User: The target is programmed cell death protein 5: MADEELEALRRQRLAELQAKHGDPGDAAQQEAKHREAEMRNSILAQVLDQSARARLSNLALVKPEKTKAVENYLIQMARYGQLSEKVSEQGLIEILKKVSQQTEKTTTVKFNRRKVMDSDEDDDY
The starting nanobody is: QVQLVESGGGLVQAGGTLKLSCAASGSISSILIMAWYRQAPGKQRELVASIFDRDLTKYADSVKGRFTISKDNAENTLYLRMNSLKPEDTAVYYCKAISLYGSDIYDYWGQGTQVTVSS

Backbone model:
């Protein structure tokens, strides 16, 4: 019991030191998330014309999960070399159909080993 | 959910040709993108080629004109035809698949196949 309590105190002290110093791992993680969010927004602005972006913003108010799926579809499309012309509102409607079909077939299954979506960071191990 | 198995690597002389294969199994209908990556000794893993929506392709500048990515949807197999191989192409080649489940993106990797190009 004393050894387990001492170990708990050591863990608590380490967490306090990390919080006080702005743990370099936490700061790097927060900066990476911020850069990822900025990159996502930049990609979406480049990929969608004005009317398509407005439609997606309106969908986000009603169906945020479907919007997230569509955004991820578009971001992958752009990352893998499909960023040549902006997607029109009609093009977005077609993508919505594709995502809806795929989402309905694949919902409810999750991996325990799922990583945060970042296509170039699988190699840290 | 998705399993990837690469094959077709080996030893080849400079200027030679190899064809890599990556068989995909499992929940393959959720796959949006398949790609080949490579990692040379002492270097980071780099994108070689990718294919989106069956026919939209992208290539690294170092392999343009020499490598061709393709996919056989009936066999769910991704290919990389490598022509005019150079010693600099020596690496472990990995197959990658990117799937969309619901609103989430998942990455899947194969175990890799060694390609060695001798001068």
């Amino acid at each position: 019991m004393a050894d387990e309590e001492l170990e708990a105190l050591r863990r608590q002290r380490l967490a306090e030191l990390q919080a006080k110093h702005g743990d370099p791992g936490d700061a790097a993680q927060q900066e990476a998330k911020h850069r990822e969010a900025e990159m996502r927004n930049s990609i979406l602005a480049q990929v969608l014309d004005q009317s398509a972006r407005a439609r997606l913003s309106n969908l986000a108010l009603v169906k945020p999960e479907k919007t997230k799926a569509v955004e991820n579809y578009l971001i992958q499309m752009a990352r893998y070399g499909q960023l040549s012309e902006k997607v029109s509102e009609q093009g977005l409607i077609e993508i919505l159909k594709k995502v809806s079909q795929q989402t309905e077939k694949t919902t409810t299954v999750k991996f325990n080993r799922r990583k945060v979506m970042d296509s170039d960071e699988d190699d840290d191990y | 959910q998705v399993q990837l198995v690469e094959s077709g690597g080996g030893l080849v002389q400079a200027g030679g040709t190899l064809k890599l294969s990556c068989a995909a199994s499992g929940s393959i209908s959720s796959i949006l993108i398949m790609a080949w990556y490579r990692q040379a000794p002492g270097k980071q893993r780099e994108l070689v080629a990718s294919i989106f929506d069956r026919d939209l392709t992208k290539y690294a500048d170092s392999v343009k004109g020499r490598f061709t990515i393709s996919k056989d949807n009936a066999e769910n197999t991704l290919y990389l035809r490598m022509n005019s191989l150079k010693p600099e192409d020596t690496a472990v080649y990995y197959c990658k698949a990117i799937s969309l489940y619901g609103s989430d993106i998942y990455d899947y990797w194969g175990q890799g196949t060694q390609v060695t190009v001798s001068s």
Where do they meet?

Expert: The site is mostly helical, running from target E65 to Y80 and into the loop around Q82, with K98 and Q102 also involved. Numbering is sequential along each chain, not an antibody scheme. All structures and binding effects here come from computation, not measurement. Each variant is compared with the baseline, the best design so far.

User: Is binding worse or better with F52L in CDR2?

Expert: Neither; it is predicted to be unchanged. Leucine keeps the ring's contacts with target M77 and Q82 but loses Y73 and Q76. The binder shifts, and its K96 gains a hydrogen bond to target Y80, which may compensate. F52 stays.

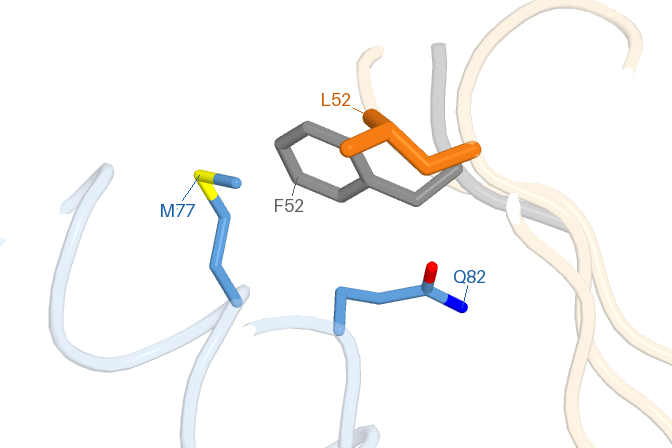
F52L near target M77 and Q82, with the old binder laid onto the new pose, the old side chain gray, the new orange and target residues blue. The close-ups each come from a single predicted structure, whose polar contacts are dashed; the discussion ignores those that don't recur across predictions.

User: Would S50K, also in CDR2, hurt how the binder sticks?

Expert: Yes, it's predicted to hurt. Serine rests against target Y80, whereas the lysine variant finds no reliable binding arrangement. A long, charged side chain probably fits poorly there.

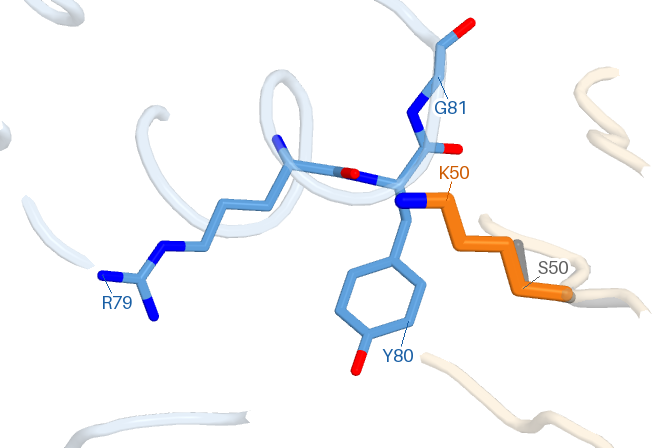
S50K overlaid on the earlier pose, near target R79, Y80 and G81.

User: Does L56R in CDR2 gain or lose affinity?

Expert: It gains predicted affinity and becomes the baseline. Leucine lies against target Q82 and hydrogen-bonds to it through the backbone, while arginine only grazes M77 and Q82. Framework L47 picks up target Y80, but the contacts don't clearly explain the gain.

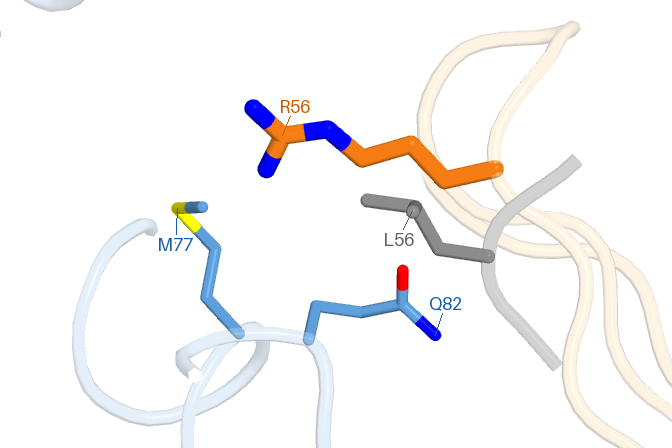
L56R with target M77 and Q82.

User: I'm deciding whether to order S50T. Does it bind better or worse?

Expert: Neither, it's modelled as about the same. Threonine keeps serine's contact with target Y80 and adds a hydrogen bond to Q82. Elsewhere binder I98 gains target Q76, but F52 loses it, and S30 loses its backbone hydrogen bond to target Q102. S50 stays.

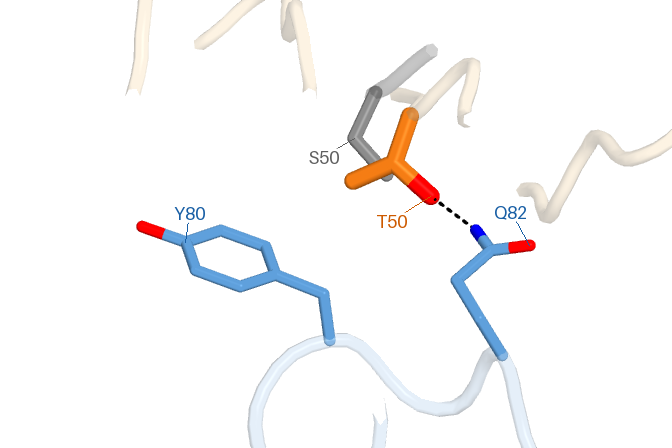
S50T with target Y80 and Q82.

User: After S103M in CDR3, how well does it bind?

Expert: Probably far less well. Serine hydrogen-bonds to target E65, touches K68 and A69, and bonds to N72 through its backbone. With methionine, no dependable complex emerges, perhaps because a greasy side chain suits this charged patch poorly.

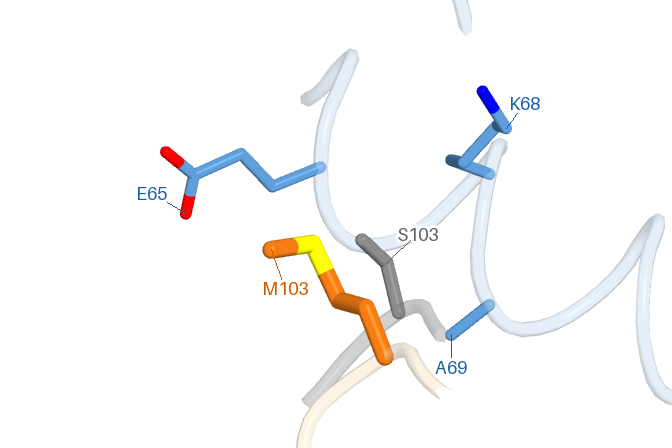
S103M with target E65, K68 and A69.

User: Is binding worse or better with S103D?

Expert: Worse, by prediction. Aspartate keeps the contacts with target K68, A69 and N72 but loses the hydrogen bond to E65, plausibly because the two acids repel. Contacts elsewhere also rearrange. S103 stays.

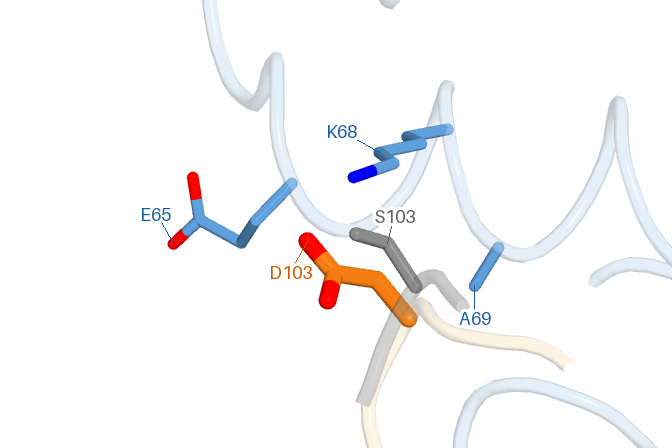
S103D with target E65, K68 and A69.

User: Would S50V hurt?

Expert: Yes, it's predicted to hurt badly. Serine's contact with target Y80 gives way to a complex that can't be modelled with confidence. Valine is shaped like the tolerated threonine but has no hydroxyl, which suggests that this group matters.

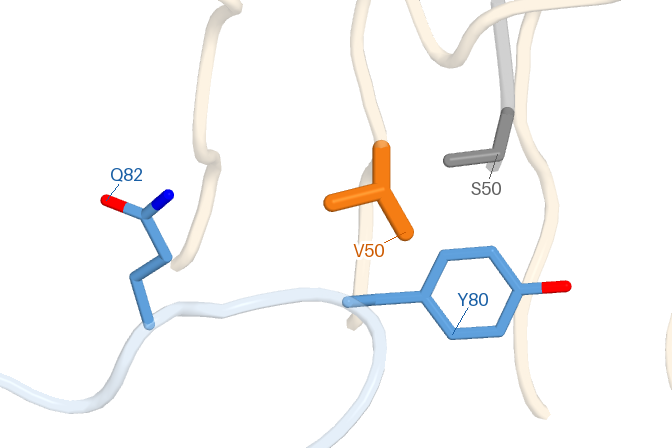
S50V with target Y80 and Q82.

User: Explain whether F52Y gains or loses affinity.

Expert: It gains computed affinity and is carried forward. The ring still meets target M77 and Q82, leaves Q76, and now hydrogen-bonds to Y73, a likely benefit of the added hydroxyl. Binder I33 also gains target M77, and I98 gains Q76.

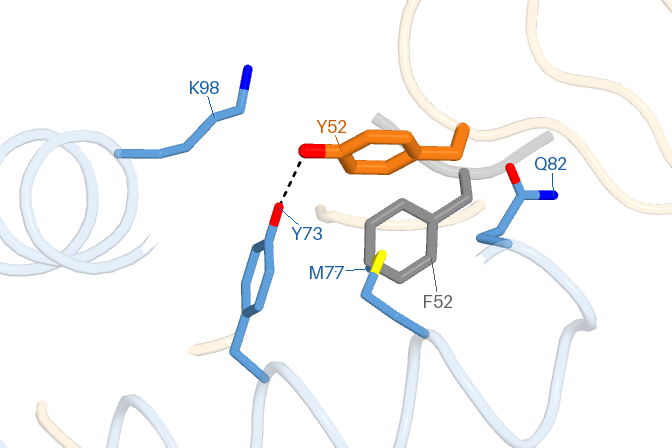
F52Y near target Y73, M77, Q82 and K98, with the old binder laid onto the new pose.

User: Should I order Y52N and R54G in CDR2 together with I105T in CDR3?

Expert: Predicted binding improves, making this the baseline. Asparagine gives up the hydrogen bond to target Y73 for one to Q82, while still touching M77. Threonine keeps isoleucine's contacts with target N72 and Q76 and adds a hydrogen bond to Q76. Position 54 has no lasting contact either way. Binder S50 also bonds to target Q82, and R56 reaches S84. Pairing with these glutamines may help, but no single mutation can take the credit.

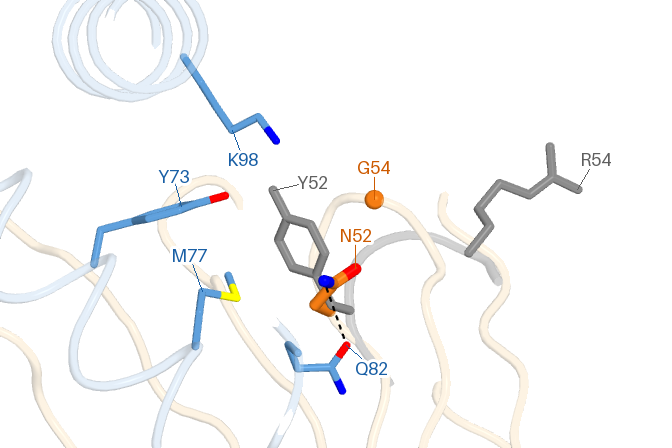
Y52N and R54G with target Y73, M77, Q82 and K98.

User: After I33K in CDR1, how well does it bind?

Expert: Probably much less well. Isoleucine nestles against target Q76, M77 and Y80, and the lysine variant has no convincing placement. Burying a charge on this largely hydrophobic surface is likely costly.

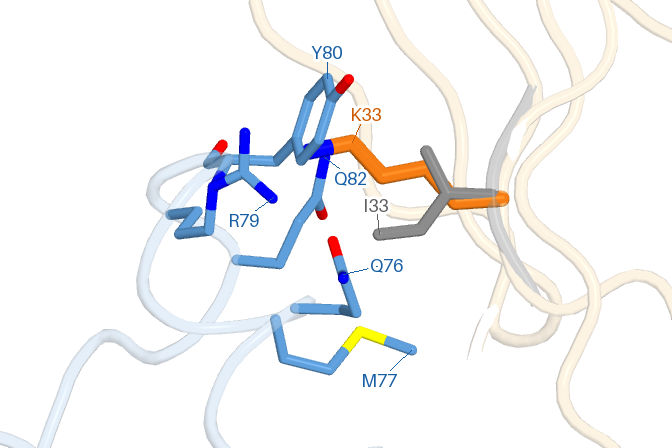
I33K overlaid on the earlier pose, near target Q76, M77, R79, Y80 and Q82.

User: Is binding worse or better with R56I plus the CDR3 mutations L100I and G102S?

Expert: Far worse in the prediction. Position 56 loses target S84 but keeps Q82, adding a backbone hydrogen bond. Position 100 moves from target A69 and V99 to N72 and Y73, and position 102 loses its faint touch on A69. Binder T105 also loses its bond to target Q76, although D53 gains one to Y73. A displaced CDR3 may be responsible, but the mutations can't be separated.

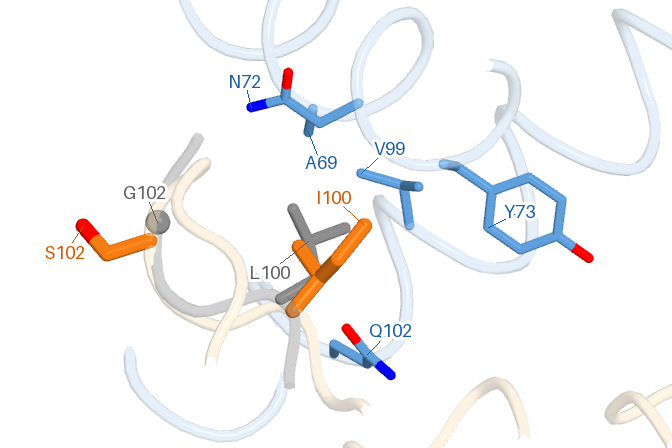
L100I and G102S with target A69, N72, Y73, V99 and Q102.

User: Would Y101E in CDR3 hurt?

Expert: No, likely no real effect. Neither side chain holds a persistent target contact in this background, which may explain the tolerance, although binder S50 slips off target Y80. Y101 stays.

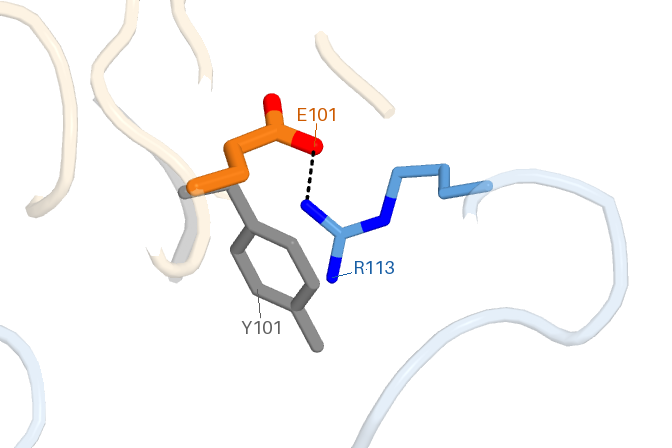
Y101E and target R113, with the old binder laid onto the new pose.

User: Does S103R gain or lose affinity?

Expert: Neither; predicted affinity is conserved. Arginine replaces serine's hydrogen bond to target E65 with a salt bridge and keeps K68, A69 and N72. Binder D104 loses its salt bridge to target K68, possibly cancelling the benefit. S103 stays, but size alone seems not to explain methionine's result.

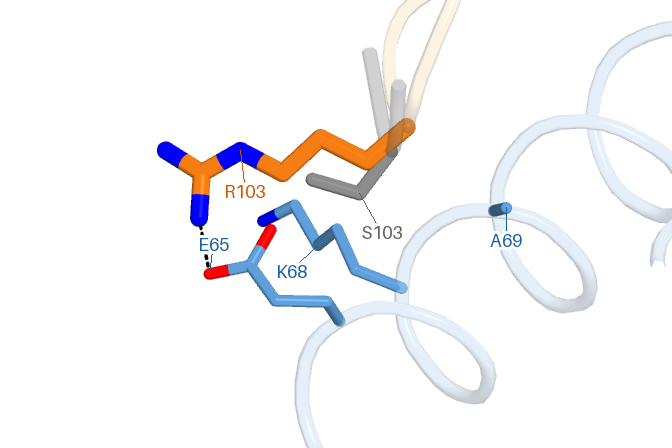
S103R with target E65, K68 and A69.

User: I'm considering S50Y, R56Q and S103Y together. Better or worse?

Expert: Worse; modelled binding drops sharply, with no trustworthy arrangement. In the baseline, S50 and R56 engage the target's Y80 to S84 stretch, and S103 engages the helix around E65. Rings replacing serines might crowd either patch, but the blame can't be assigned.

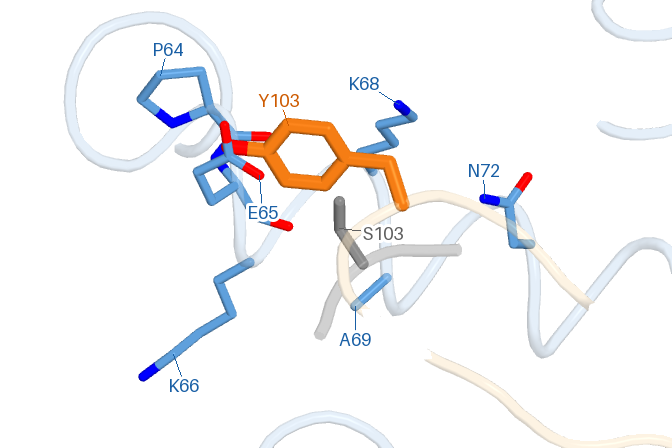
S103Y overlaid on the earlier pose, near target P64, E65, K66, K68, A69 and N72.

User: After I98V in CDR3, how well does it bind?

Expert: Probably about as well as before. Valine keeps isoleucine's contacts with target Q76 and Y80, so the extra carbon seems dispensable. Binder D53 gains a hydrogen bond to target Y73. I98 stays.

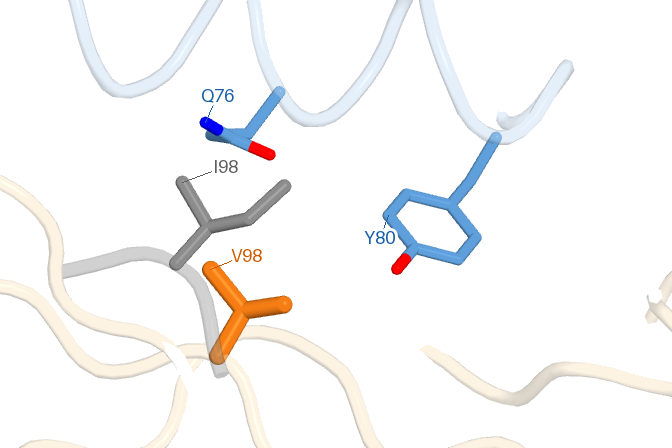
I98V with target Q76 and Y80.

User: Is binding worse or better with N52S, I98R and L100M?

Expert: Much worse, as computed, and no credible complex forms. The original residues meet target M77 and Q82, Q76 and Y80, and A69 and V99, respectively. Arginine in a hydrophobic spot near target R79 is a plausible cause, but it isn't isolated.

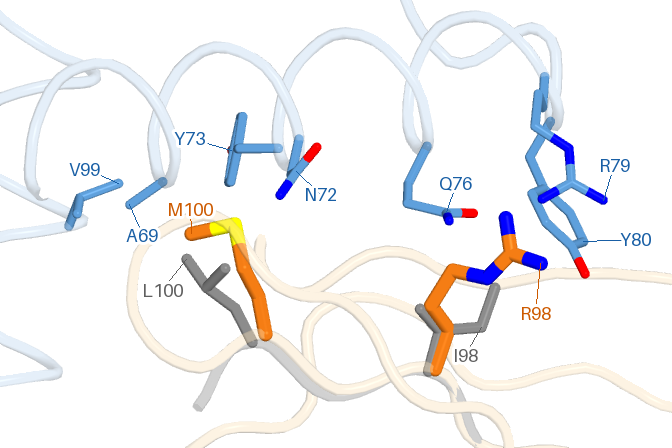
I98R and L100M overlaid on the earlier pose, near target A69, N72, Y73, Q76, R79, Y80 and V99.

User: Would N52F hurt?

Expert: Yes, it's predicted to hurt. Phenylalanine spreads over target Y73, Q76, M77, Y80 and G81 but loses asparagine's hydrogen bond to Q82. Binder S50 and R56 also lose Q82, and I33 loses M77. Here the polar network appears worth more than broader packing, so N52 stays.

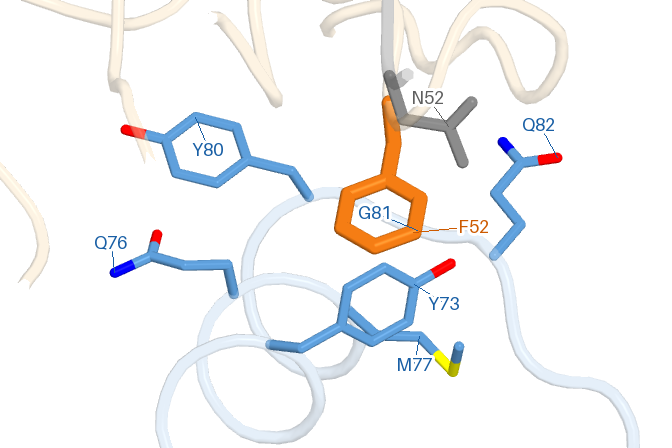
N52F with target Y73, Q76, M77, Y80, G81 and Q82.

User: Which design is best overall?

Expert: The one carrying F52N, R54G, L56R and I105T relative to the start: QVQLVESGGGLVQAGGTLKLSCAASGSISSILIMAWYRQAPGKQRELVASINDGDRTKYADSVKGRFTISKDNAENTLYLRMNSLKPEDTAVYYCKAISLYGSDTYDYWGQGTQVTVSS
It is predicted to bind far better than the starting nanobody, with moderate confidence in the modelled interface.

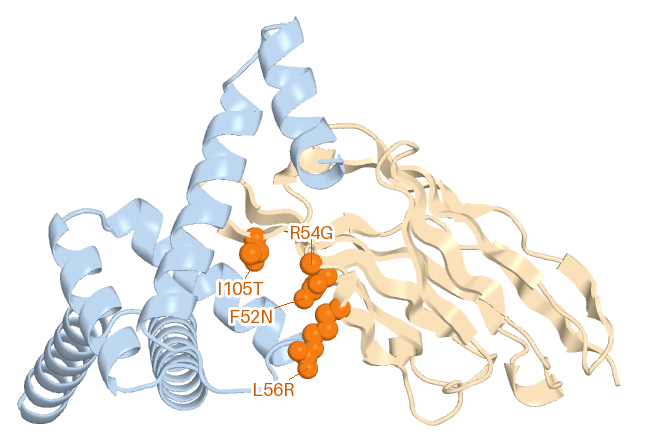
The final complex, with the target pale blue, the binder pale orange and the changed side chains as orange spheres.

User: What does this target want from a binder?

Expert: The predictions favor a hydrophobic center with polar partners around it. Binder I33, L47 and I98 surround target Y80, while Y37 and K96 hydrogen-bond to it. Valine also serves at 98.

Near target Q82, they favor serine or threonine at 50, asparagine over phenylalanine at 52, and arginine over leucine at 56. T105 bonds to target Q76, though its benefit is seen only in combination. Position 103 does best with serine or arginine facing target E65. Binder D53 and D104 form salt bridges with target K98 and K68, while position 101 tolerates change.

The predictions argue against lysine at 33 or 50, valine at 50, and methionine or aspartate at 103.